# Tuning a minibinder against a cyanobacterial STAS/SEC14 domain-containing protein

The target, from a STAS/SEC14 domain-containing protein of Cyanophyceae: MSPLVESRQRAILLIEQLSQEKLPAVIQLLELLAEPVQKSSTSDEENRLLAIIQRRLPEEQQLRLNDLRHRCEWSQLTESEHAELIKFEDRVEELRVNRLASLIELAKLKDVDLMTLNQEISSSKESSRAA

The starting binder, 70 residues long: SSEFERLDKIRKVRFVFRIFREMSEDELLEIISKLQPKGYSSPEADEWLLAYVLGDEEKLYQFGDAIAKL

Predicted complex (target, then binder):
């Protein structure tokens, strides 16, 4: 049995064990990584990947997240605010994973070094890193 | 020694989860790049990312062990 077949079988088992909340993010990641070769053009695919890489929480939501995180450190959140924070953290993780996956895919598409690409993208726009 | 290996795996897997969640994206990409020094793009980078998202402990242990050897 090839290492690829064994890895595929393990991935399927792990997907079956995922929580319902994480499953949409994993599917979105898998769709991104499995993007079919039959895309319309290289330029269109690069633009799509760049758009994903540049996604951030709206500033208003980022400020709310910062407030929730800060008050969490001081044990000042209500139960509903804890639930809100968990949902925000899930959203931030999804953005982070999609951004990383898109950087990897863009580096493959352009046949360039991943770190070189990341530096070029970071230097060509105002640096803003979502926490 | 089997117990040592199990505990070592648990510690390294937890460490990798912390790295993915807590490091800046630039720092995380730098670690991934150092683990895969061959050529301009690497299909292995998406394997590590997928292992993190899926919670694939065997792959995450390999990742944590590789980081410890940097």
């Amino acid at each position: 049995m090839s290492p690829l077949v064994e890895s595929r079988q393990r991935a399927i088992l792990l997907i079956e064990q995922l929580s319902q909340e994480k499953l949409p993010a994993v599917i979105q990641l898998l769709e991104l990584l499995a993007e079919p070769v039959q895309k319309s053009s290289t330029s269109d695919e690069e633009n799509r990947l760049l758009a994903i890489i540049q996604r951030r929480l709206p500033e208003e939501q980022q400020l709310r997240l910062n407030d929730l995180r800060h008050r969490c450190e001081w044990s000042q959140l209500t139960e509903s605010e804890h639930a809100e924070l968990i949902k925000f953290e899930d959203r931030v993780e999804e953005l982070r994973v999609n951004r990383l996956a898109s950087l990897i895919e863009l580096a493959k598409l352009k046949d360039v070094d991943l770190m070189t690409l990341n530096q070029e993208i970071s230097s060509s726009k105002e640096s803003s890193r979502a926490a | 020694s089997s117990e040592f290996e199990r505990l070592d795996k648990i510690r390294k897997v937890r460490f990798v989860f912390r790295i993915f969640r807590e490091m800046s994206e630039d720092e995380l990409l730098e670690i991934i790049s150092k683990l895969q020094p061959k050529g301009y793009s690497s299909p292995e980078a998406d394997e590590w990312l997928l292992a993190y998202v899926l919670g694939d402990e065997e792959k995450l242990y390999q990742f944590g062990d590789a980081i410890a050897k940097l």

The site is mostly helical. The target's Val97, Leu100, Ala101, Ile104, Leu114 and Met115 form a hydrophobic surface, bordered by Glu93, Arg96, Arg99, Glu105, Lys108 and Asn118. The binder covers it with its second and third helices, and also reaches toward the target's N-terminal region.

All structures and effects on binding here are computed, not measured. Each candidate adds mutations to the reference, the best binder so far, and is compared with it.

## 1. Tyr52 and Glu58

Introduce asparagine in place of Tyr52 and glutamine in place of Glu58, and predicted binding declines sharply. Tyr52 ordinarily lies against the target's Glu93 and hydrogen-bonds to it, while Glu58 only grazes target Arg10. Losing the ring is the likelier cause, but this candidate yields no reliable complex to inspect.

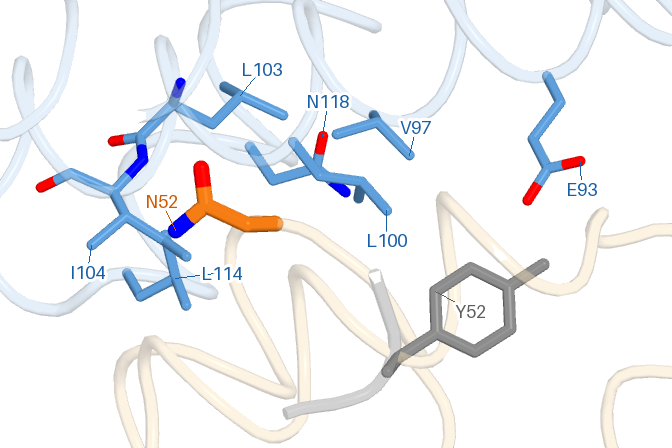
Asparagine (orange) in place of Tyr52 (gray), overlaid on the reference pose, with target residues including Glu93 and Val97 in blue. In every panel, a dashed line is a polar contact in that particular model; the text goes by what most predictions agree on, which may be fewer bonds.

## 2. Ser41 and Asp56

Glutamine in place of Ser41, with glutamate in place of Asp56, greatly weakens predicted binding. Both sit in loops, Ser41 touching target Lys108 and Asp56 meeting target Leu14 and forming a salt bridge with Arg10. Longer side chains may fit these loops poorly, though their placement is uncertain.

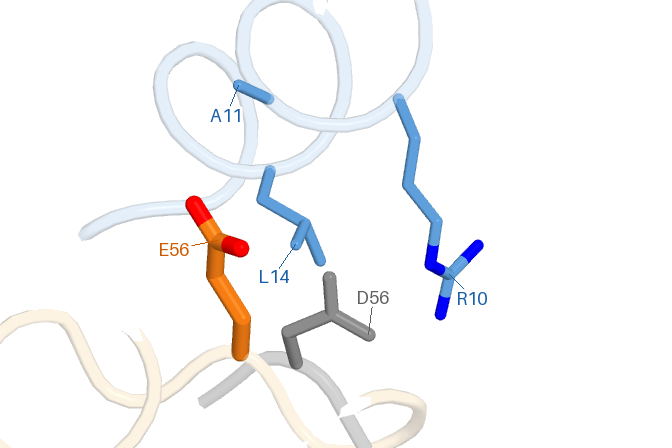
Glutamate in place of Asp56, overlaid on the reference pose near target Arg10, Ala11 and Leu14.

## 3. Glu25 and Pro43

The candidate with aspartate in place of both Glu25 and Pro43 is predicted to perform far better than the reference. In helix 2, the shorter Asp25 keeps the salt bridges to target Arg96 and Arg99 and now rests against Leu100. In helix 3, Asp43 pairs with target Lys108, which proline only brushed, while the binder's Asp46 gives up that pairing. Either mutation could be responsible, and both carry forward.

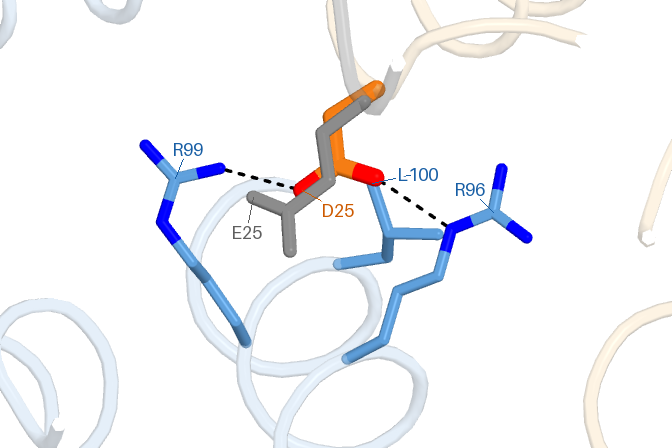
Aspartate in place of Glu25, with target Arg96, Arg99 and Leu100.

## 4. Leu49 and Tyr52

The binder receives valine in place of Leu49 and phenylalanine in place of Tyr52. The predicted outcome is a steep decline. In the reference, Leu49 reaches from helix 3 to target Leu100 and Ala101. Valine is shorter, and phenylalanine lacks the hydroxyl that bonds to target Glu93, so either might explain why no dependable pose emerges.

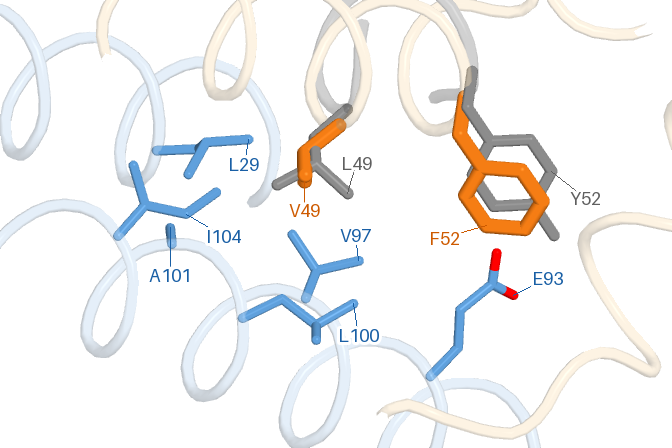
Valine in place of Leu49 and phenylalanine in place of Tyr52, near target Glu93, Val97, Leu100 and Ala101.

## 5. Leu49 and Ile67

Put valine in place of Leu49 and leucine in place of Ile67, and you get a large drop in predicted binding. The pose is again unresolved, this time with Tyr52 intact. Since Ile67, in helix 4, has no lasting target contact, suspicion falls on valine, with its shorter reach and lower helix propensity.

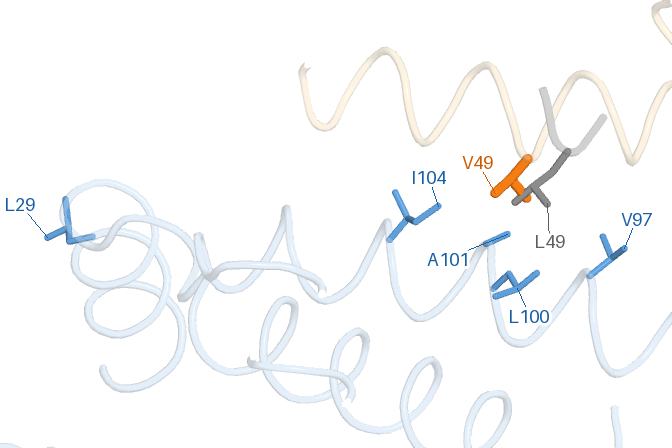
Valine in place of Leu49, near target Val97, Leu100, Ala101 and Ile104.

## 6. Leu29 and Ser42

Tyrosine in place of the binder's Leu29, with glutamate in place of Ser42, severely weakens modelled binding. The leucine normally nestles among target Leu100, Leu114 and Asn118, and Ser42 touches target Lys108. An aromatic ring may crowd the leucine's niche, although there is no trustworthy complex to confirm it.

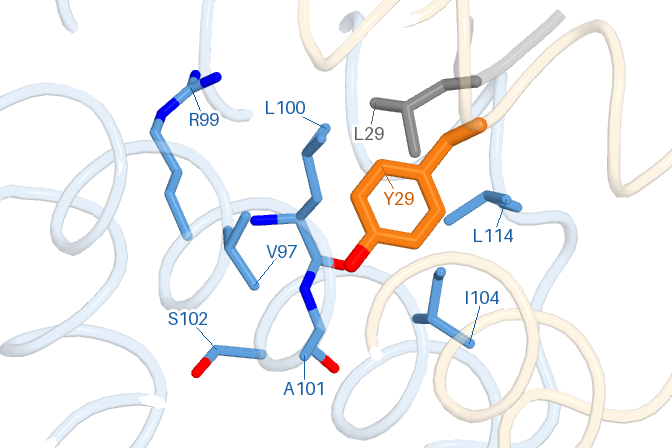
Tyrosine in place of binder Leu29, overlaid on the reference pose near target Leu100, Ile104 and Leu114.

## 7. Glu30 and Tyr52

With alanine in place of Glu30 and arginine in place of Tyr52, the candidate is predicted to fare far worse than the reference. Glu30 had leaned on target Met115, and Tyr52 on target Glu93 and Val97. Arginine could in principle pair with Glu93, but no convincing arrangement appears; perhaps a flexible cation cannot stand in for the ring.

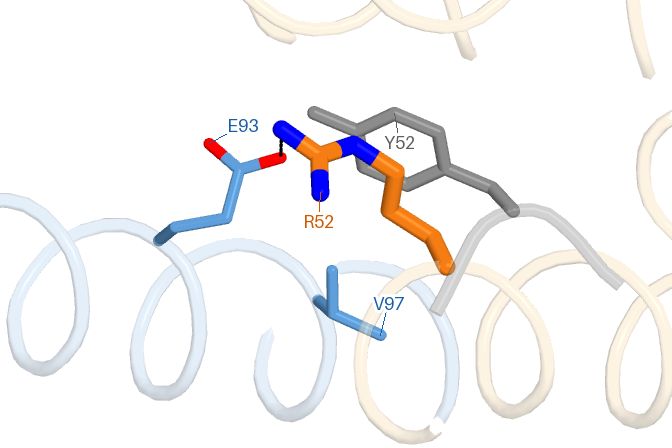
Arginine in place of Tyr52, with target Glu93 and Val97.

## 8. Ser24 and Glu30

The mutations are aspartate in place of Ser24 and methionine in place of Glu30. Predicted binding is essentially unchanged. Loop position 24 still skims target Arg96, and methionine meets target Met115 as glutamate did, so extra hydrophobicity seems to buy little. Neither mutation is kept.

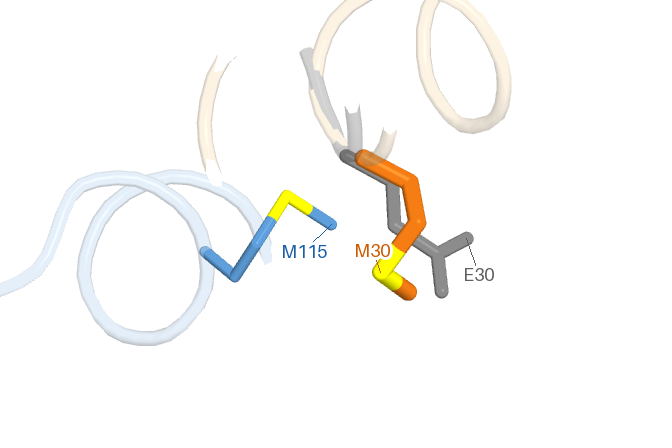
Methionine in place of Glu30, beside target Met115.

## 9. Leu28 and Pro37

Introduce isoleucine in place of Leu28 and lysine in place of Pro37, both in helix 2, and predicted binding improves. Ile28 stays at the fringe of target Arg96 and Leu100. Lys37 forms a salt bridge with target Asp113 where proline had no regular partner, and the binder's Ile32 gains contact with target Ile104. The charge pair is a plausible contributor, though its effect is not isolated. Both mutations join the reference.

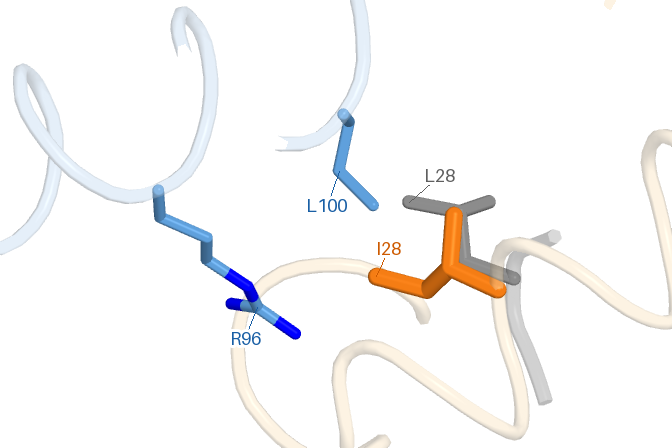
Isoleucine in place of Leu28, with target Arg96 and Leu100.

## 10. Leu29 and Tyr52

Valine in place of the binder's Leu29, with alanine in place of Tyr52, greatly weakens predicted binding. Val29 retains target Leu114 and Asn118 but falls short of Leu100 and Leu103, while Ala52 lets go of target Glu93 and Val97. The binder's Ile28 picks up Leu100, apparently too little to offset two shortened side chains.

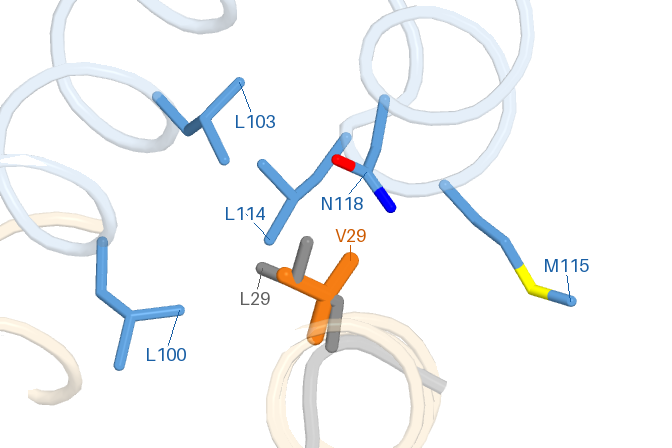
Valine in place of binder Leu29, among target Leu100, Leu103, Leu114, Met115 and Asn118.

## 11. Arg6 and Leu54

The candidate with lysine in place of both Arg6 and Leu54 is predicted to bind less well than the reference. Position 6 stays off the interface. Leu54, in helix 3, had covered target Leu14, Ile15 and Val26; lysine abandons them, and the binder's Asp46 and Leu50 also lose packing. A charge probably suits this greasy patch poorly.

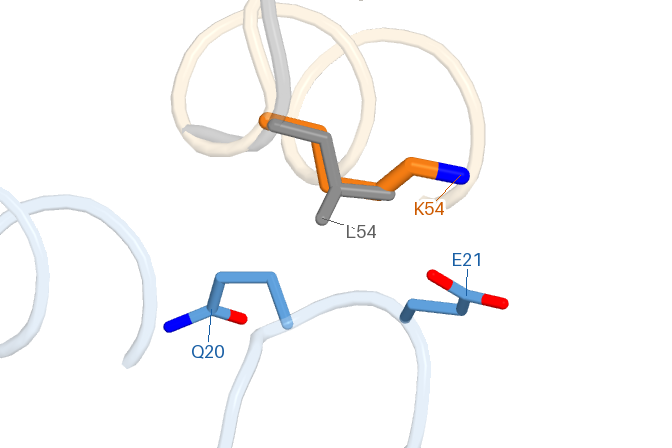
Lysine in place of Leu54, with the reference binder overlaid on the candidate's pose near target Gln20 and Glu21.

## 12. Leu29 and Leu54

The binder takes lysine in place of both Leu29 and Leu54. The result is a large predicted decline, with no settled binding mode. Candidate 11 also carried Lys54 and suffered less, which suggests an added cost for burying a charge among target Leu100, Leu103 and Leu114.

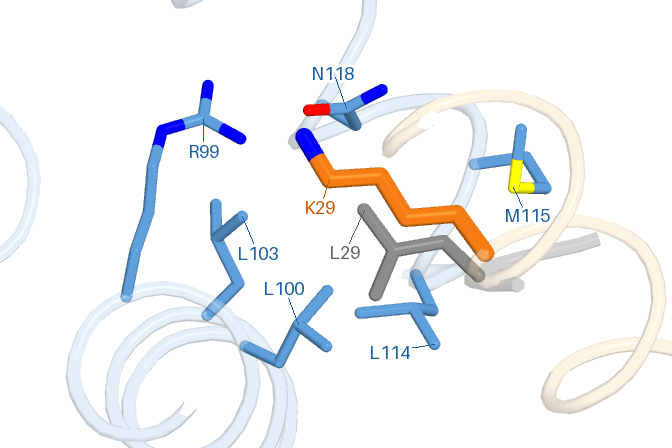
Lysine in place of binder Leu29, overlaid on the reference pose near target Leu100, Leu103 and Leu114.

## 13. Leu29 and Leu54

Put isoleucine in place of the binder's Leu29 and glycine in place of Leu54, and computed binding falls. Isoleucine preserves the leucine's partners, whereas glycine leaves target Leu14, Ile15 and Val26, and the salt bridge from Asp56 to target Arg10 disappears. Glycine, which offers no side chain and tends to loosen helices, looks the more costly mutation.

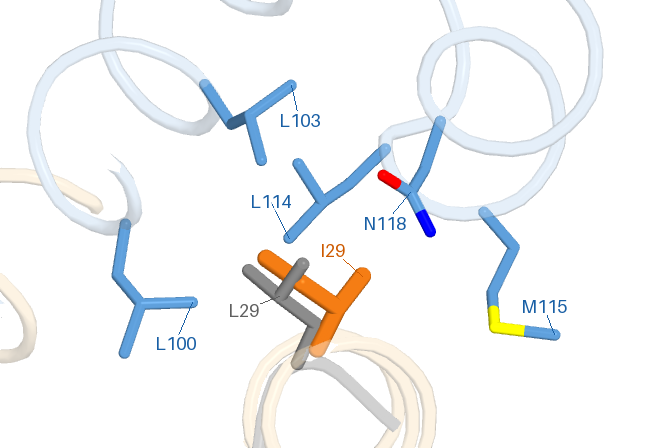
Isoleucine in place of binder Leu29, among target Leu100, Leu103, Leu114, Met115 and Asn118.

## 14. Glu30 and Asp43

Glutamine in place of Glu30, with lysine in place of Asp43, leaves predicted binding about the same. Gln30 still touches target Met115. Lys43 forfeits the bridge to target Lys108, but removes an acid from beside Glu105 and contacts target Leu33. These effects may cancel, and the reference stands.

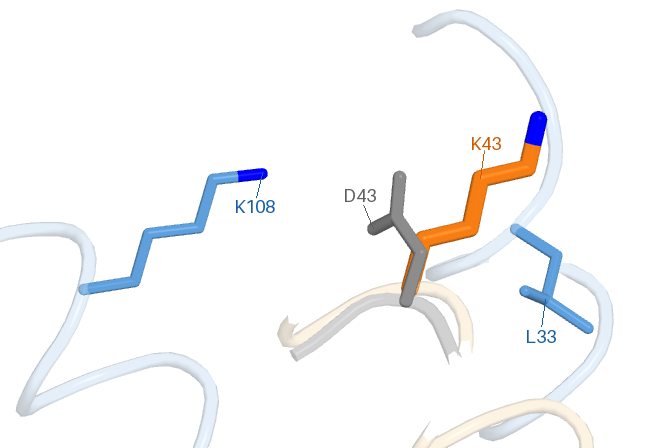
Lysine in place of Asp43, with target Leu33 and Lys108.

## 15. Ile28 and Glu58

With glutamate in place of Ile28 and lysine in place of Glu58, the candidate performs far worse than the reference in the prediction. Ile28 hardly meets the target, and Glu58, in helix 4, lies against target Arg10. Glutamate might disturb the binder's own packing, or lysine might repel Arg10; the modelled complex is too uncertain to say.

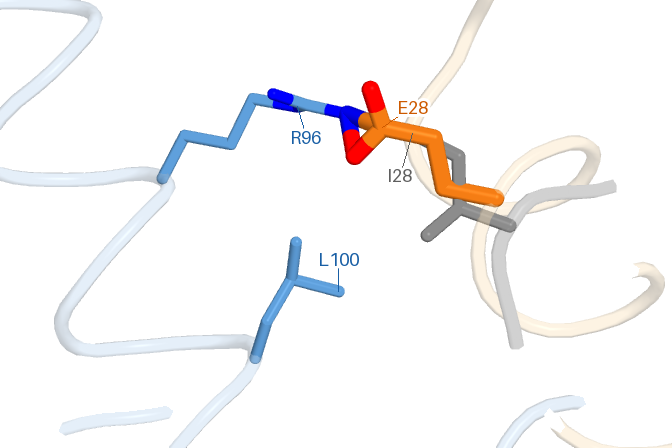
Glutamate in place of Ile28, with target Arg96 and Leu100.

## 16. Ile28 and Glu58

Here the mutations are valine in place of Ile28 and alanine in place of Glu58. Predicted binding holds steady, and neither is retained. Val28 remains peripheral and Ala58 only brushes target Arg10. The acid therefore seems dispensable, suggesting that candidate 15 suffered from the charges it introduced.

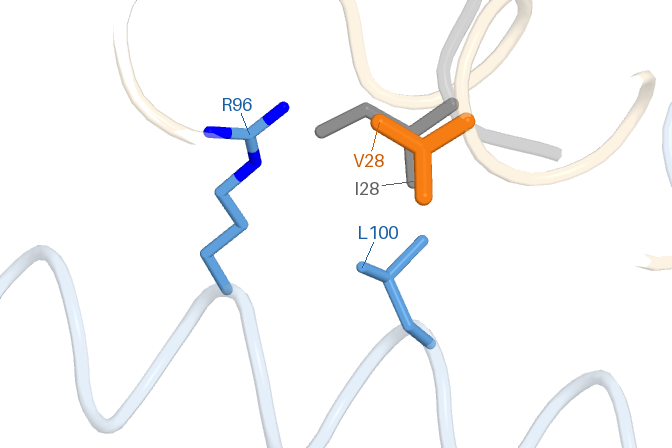
Valine in place of Ile28, with target Arg96 and Leu100.

## 17. Asp46 and Leu50

Introduce lysine in place of Asp46 and tyrosine in place of Leu50, both in helix 3, and you get better predicted binding. Asp46 had touched target Leu33 and sat near the like-charged Glu105; lysine forms a salt bridge with that glutamate and lies along Ala101 and Ile104. Position 50 leaves target Leu29 and Leu30 for Val97 and Ala101, adding a hydrogen bond to Asn98. Both side chains combine packing with a polar interaction, which may explain the gain, and both carry forward.

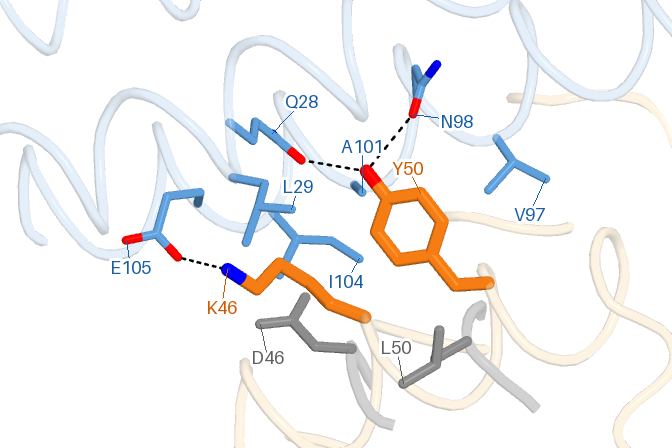
Lysine in place of Asp46 and tyrosine in place of Leu50, near target Val97, Asn98, Ala101, Ile104 and Glu105.

## 18. Ser33 and Tyr52

Isoleucine in place of Ser33, with histidine in place of Tyr52, weakens predicted binding. In helix 2, Ile33 keeps target Met115 and adds Leu114, but His52 scarcely reaches target Glu93. Tyr52 in this reference contacts Glu93 without the earlier hydrogen bond, so lost packing is a reasonable explanation, though isoleucine may share the blame.

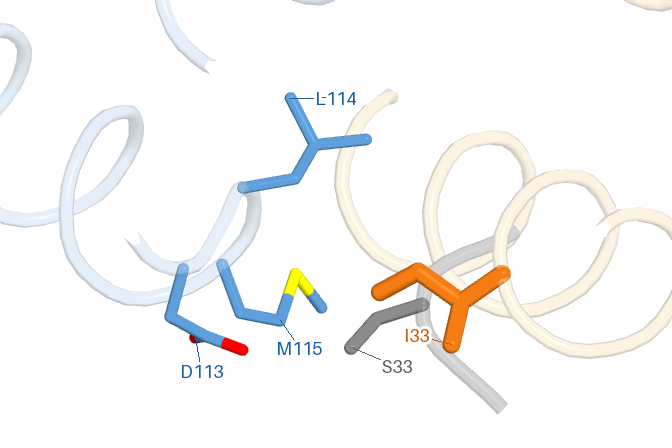
Isoleucine in place of Ser33, with target Asp113, Leu114 and Met115.

## 19. Gln36 and Leu49

The candidate with arginine in place of Gln36 and phenylalanine in place of Leu49 is predicted to do worse than the reference. Arg36 loses glutamine's faint contact with target Ile104 and Leu114. Phe49 spreads beyond target Leu100 and Ala101 onto Val97 and Ile104, while the binder's Lys46 loses Ile104. The ring may be crowding its neighbour.

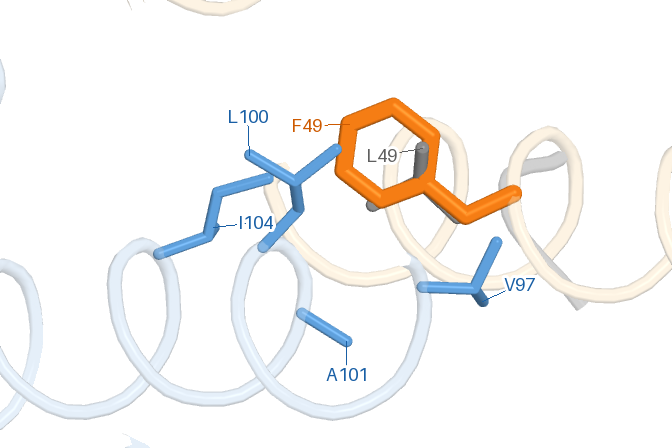
Phenylalanine in place of Leu49, with target Val97, Leu100, Ala101 and Ile104.

## The resulting design

Candidate 17 is the best overall, with far better predicted binding than the start: SSEFERLDKIRKVRFVFRIFREMSDDEILEIISKLQKKGYSSDEAKEWLYAYVLGDEEKLYQFGDAIAKL

It carries Asp25, Ile28, Lys37, Asp43, Lys46 and Tyr50.

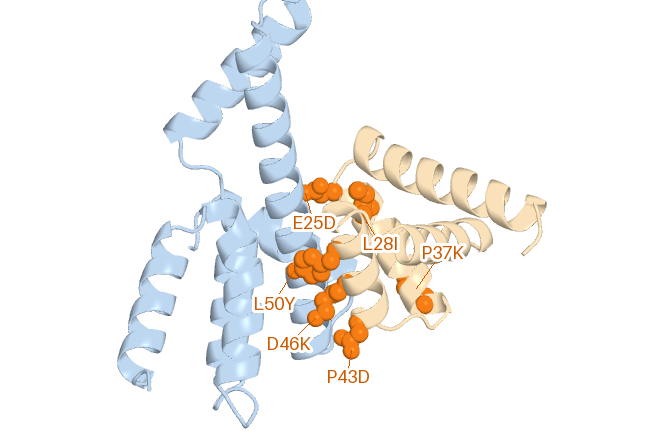
The whole complex, with the target pale blue, the binder pale orange and side chains that differ from the start as orange spheres.

## What this target wants

The predictions favor a closely fitted hydrophobic centre: leucine at binder position 29 against target Leu100, Leu114 and Met115, leucine at 49 against Leu100 and Ala101, and tyrosine at 52 against Glu93. The binder's Ile32 and Val53 extend this packing, while its Phe20 and Met23 make backbone hydrogen bonds to target Arg96 and its Asp26 bonds to target Asn118; these were never varied.

Around that centre, they favor aspartate at binder position 25 facing target Arg96 and Arg99, lysine at 46 facing Glu105, and tyrosine at 50 reaching Val97 and Asn98. Lys37 and Asp43 also arrive with predicted gains, although their salt bridges are not evident in the final complex. Binder position 30 tolerates methionine or glutamine.

The things to avoid are shrinking or enlarging the binder's Leu29 and Leu49, replacing Tyr52, and placing charges at 28 or 29. Leu54 is also best kept, though it is no longer a prominent contact in the final model. Because the mutations come in pairs, each preference for a single position remains an inference.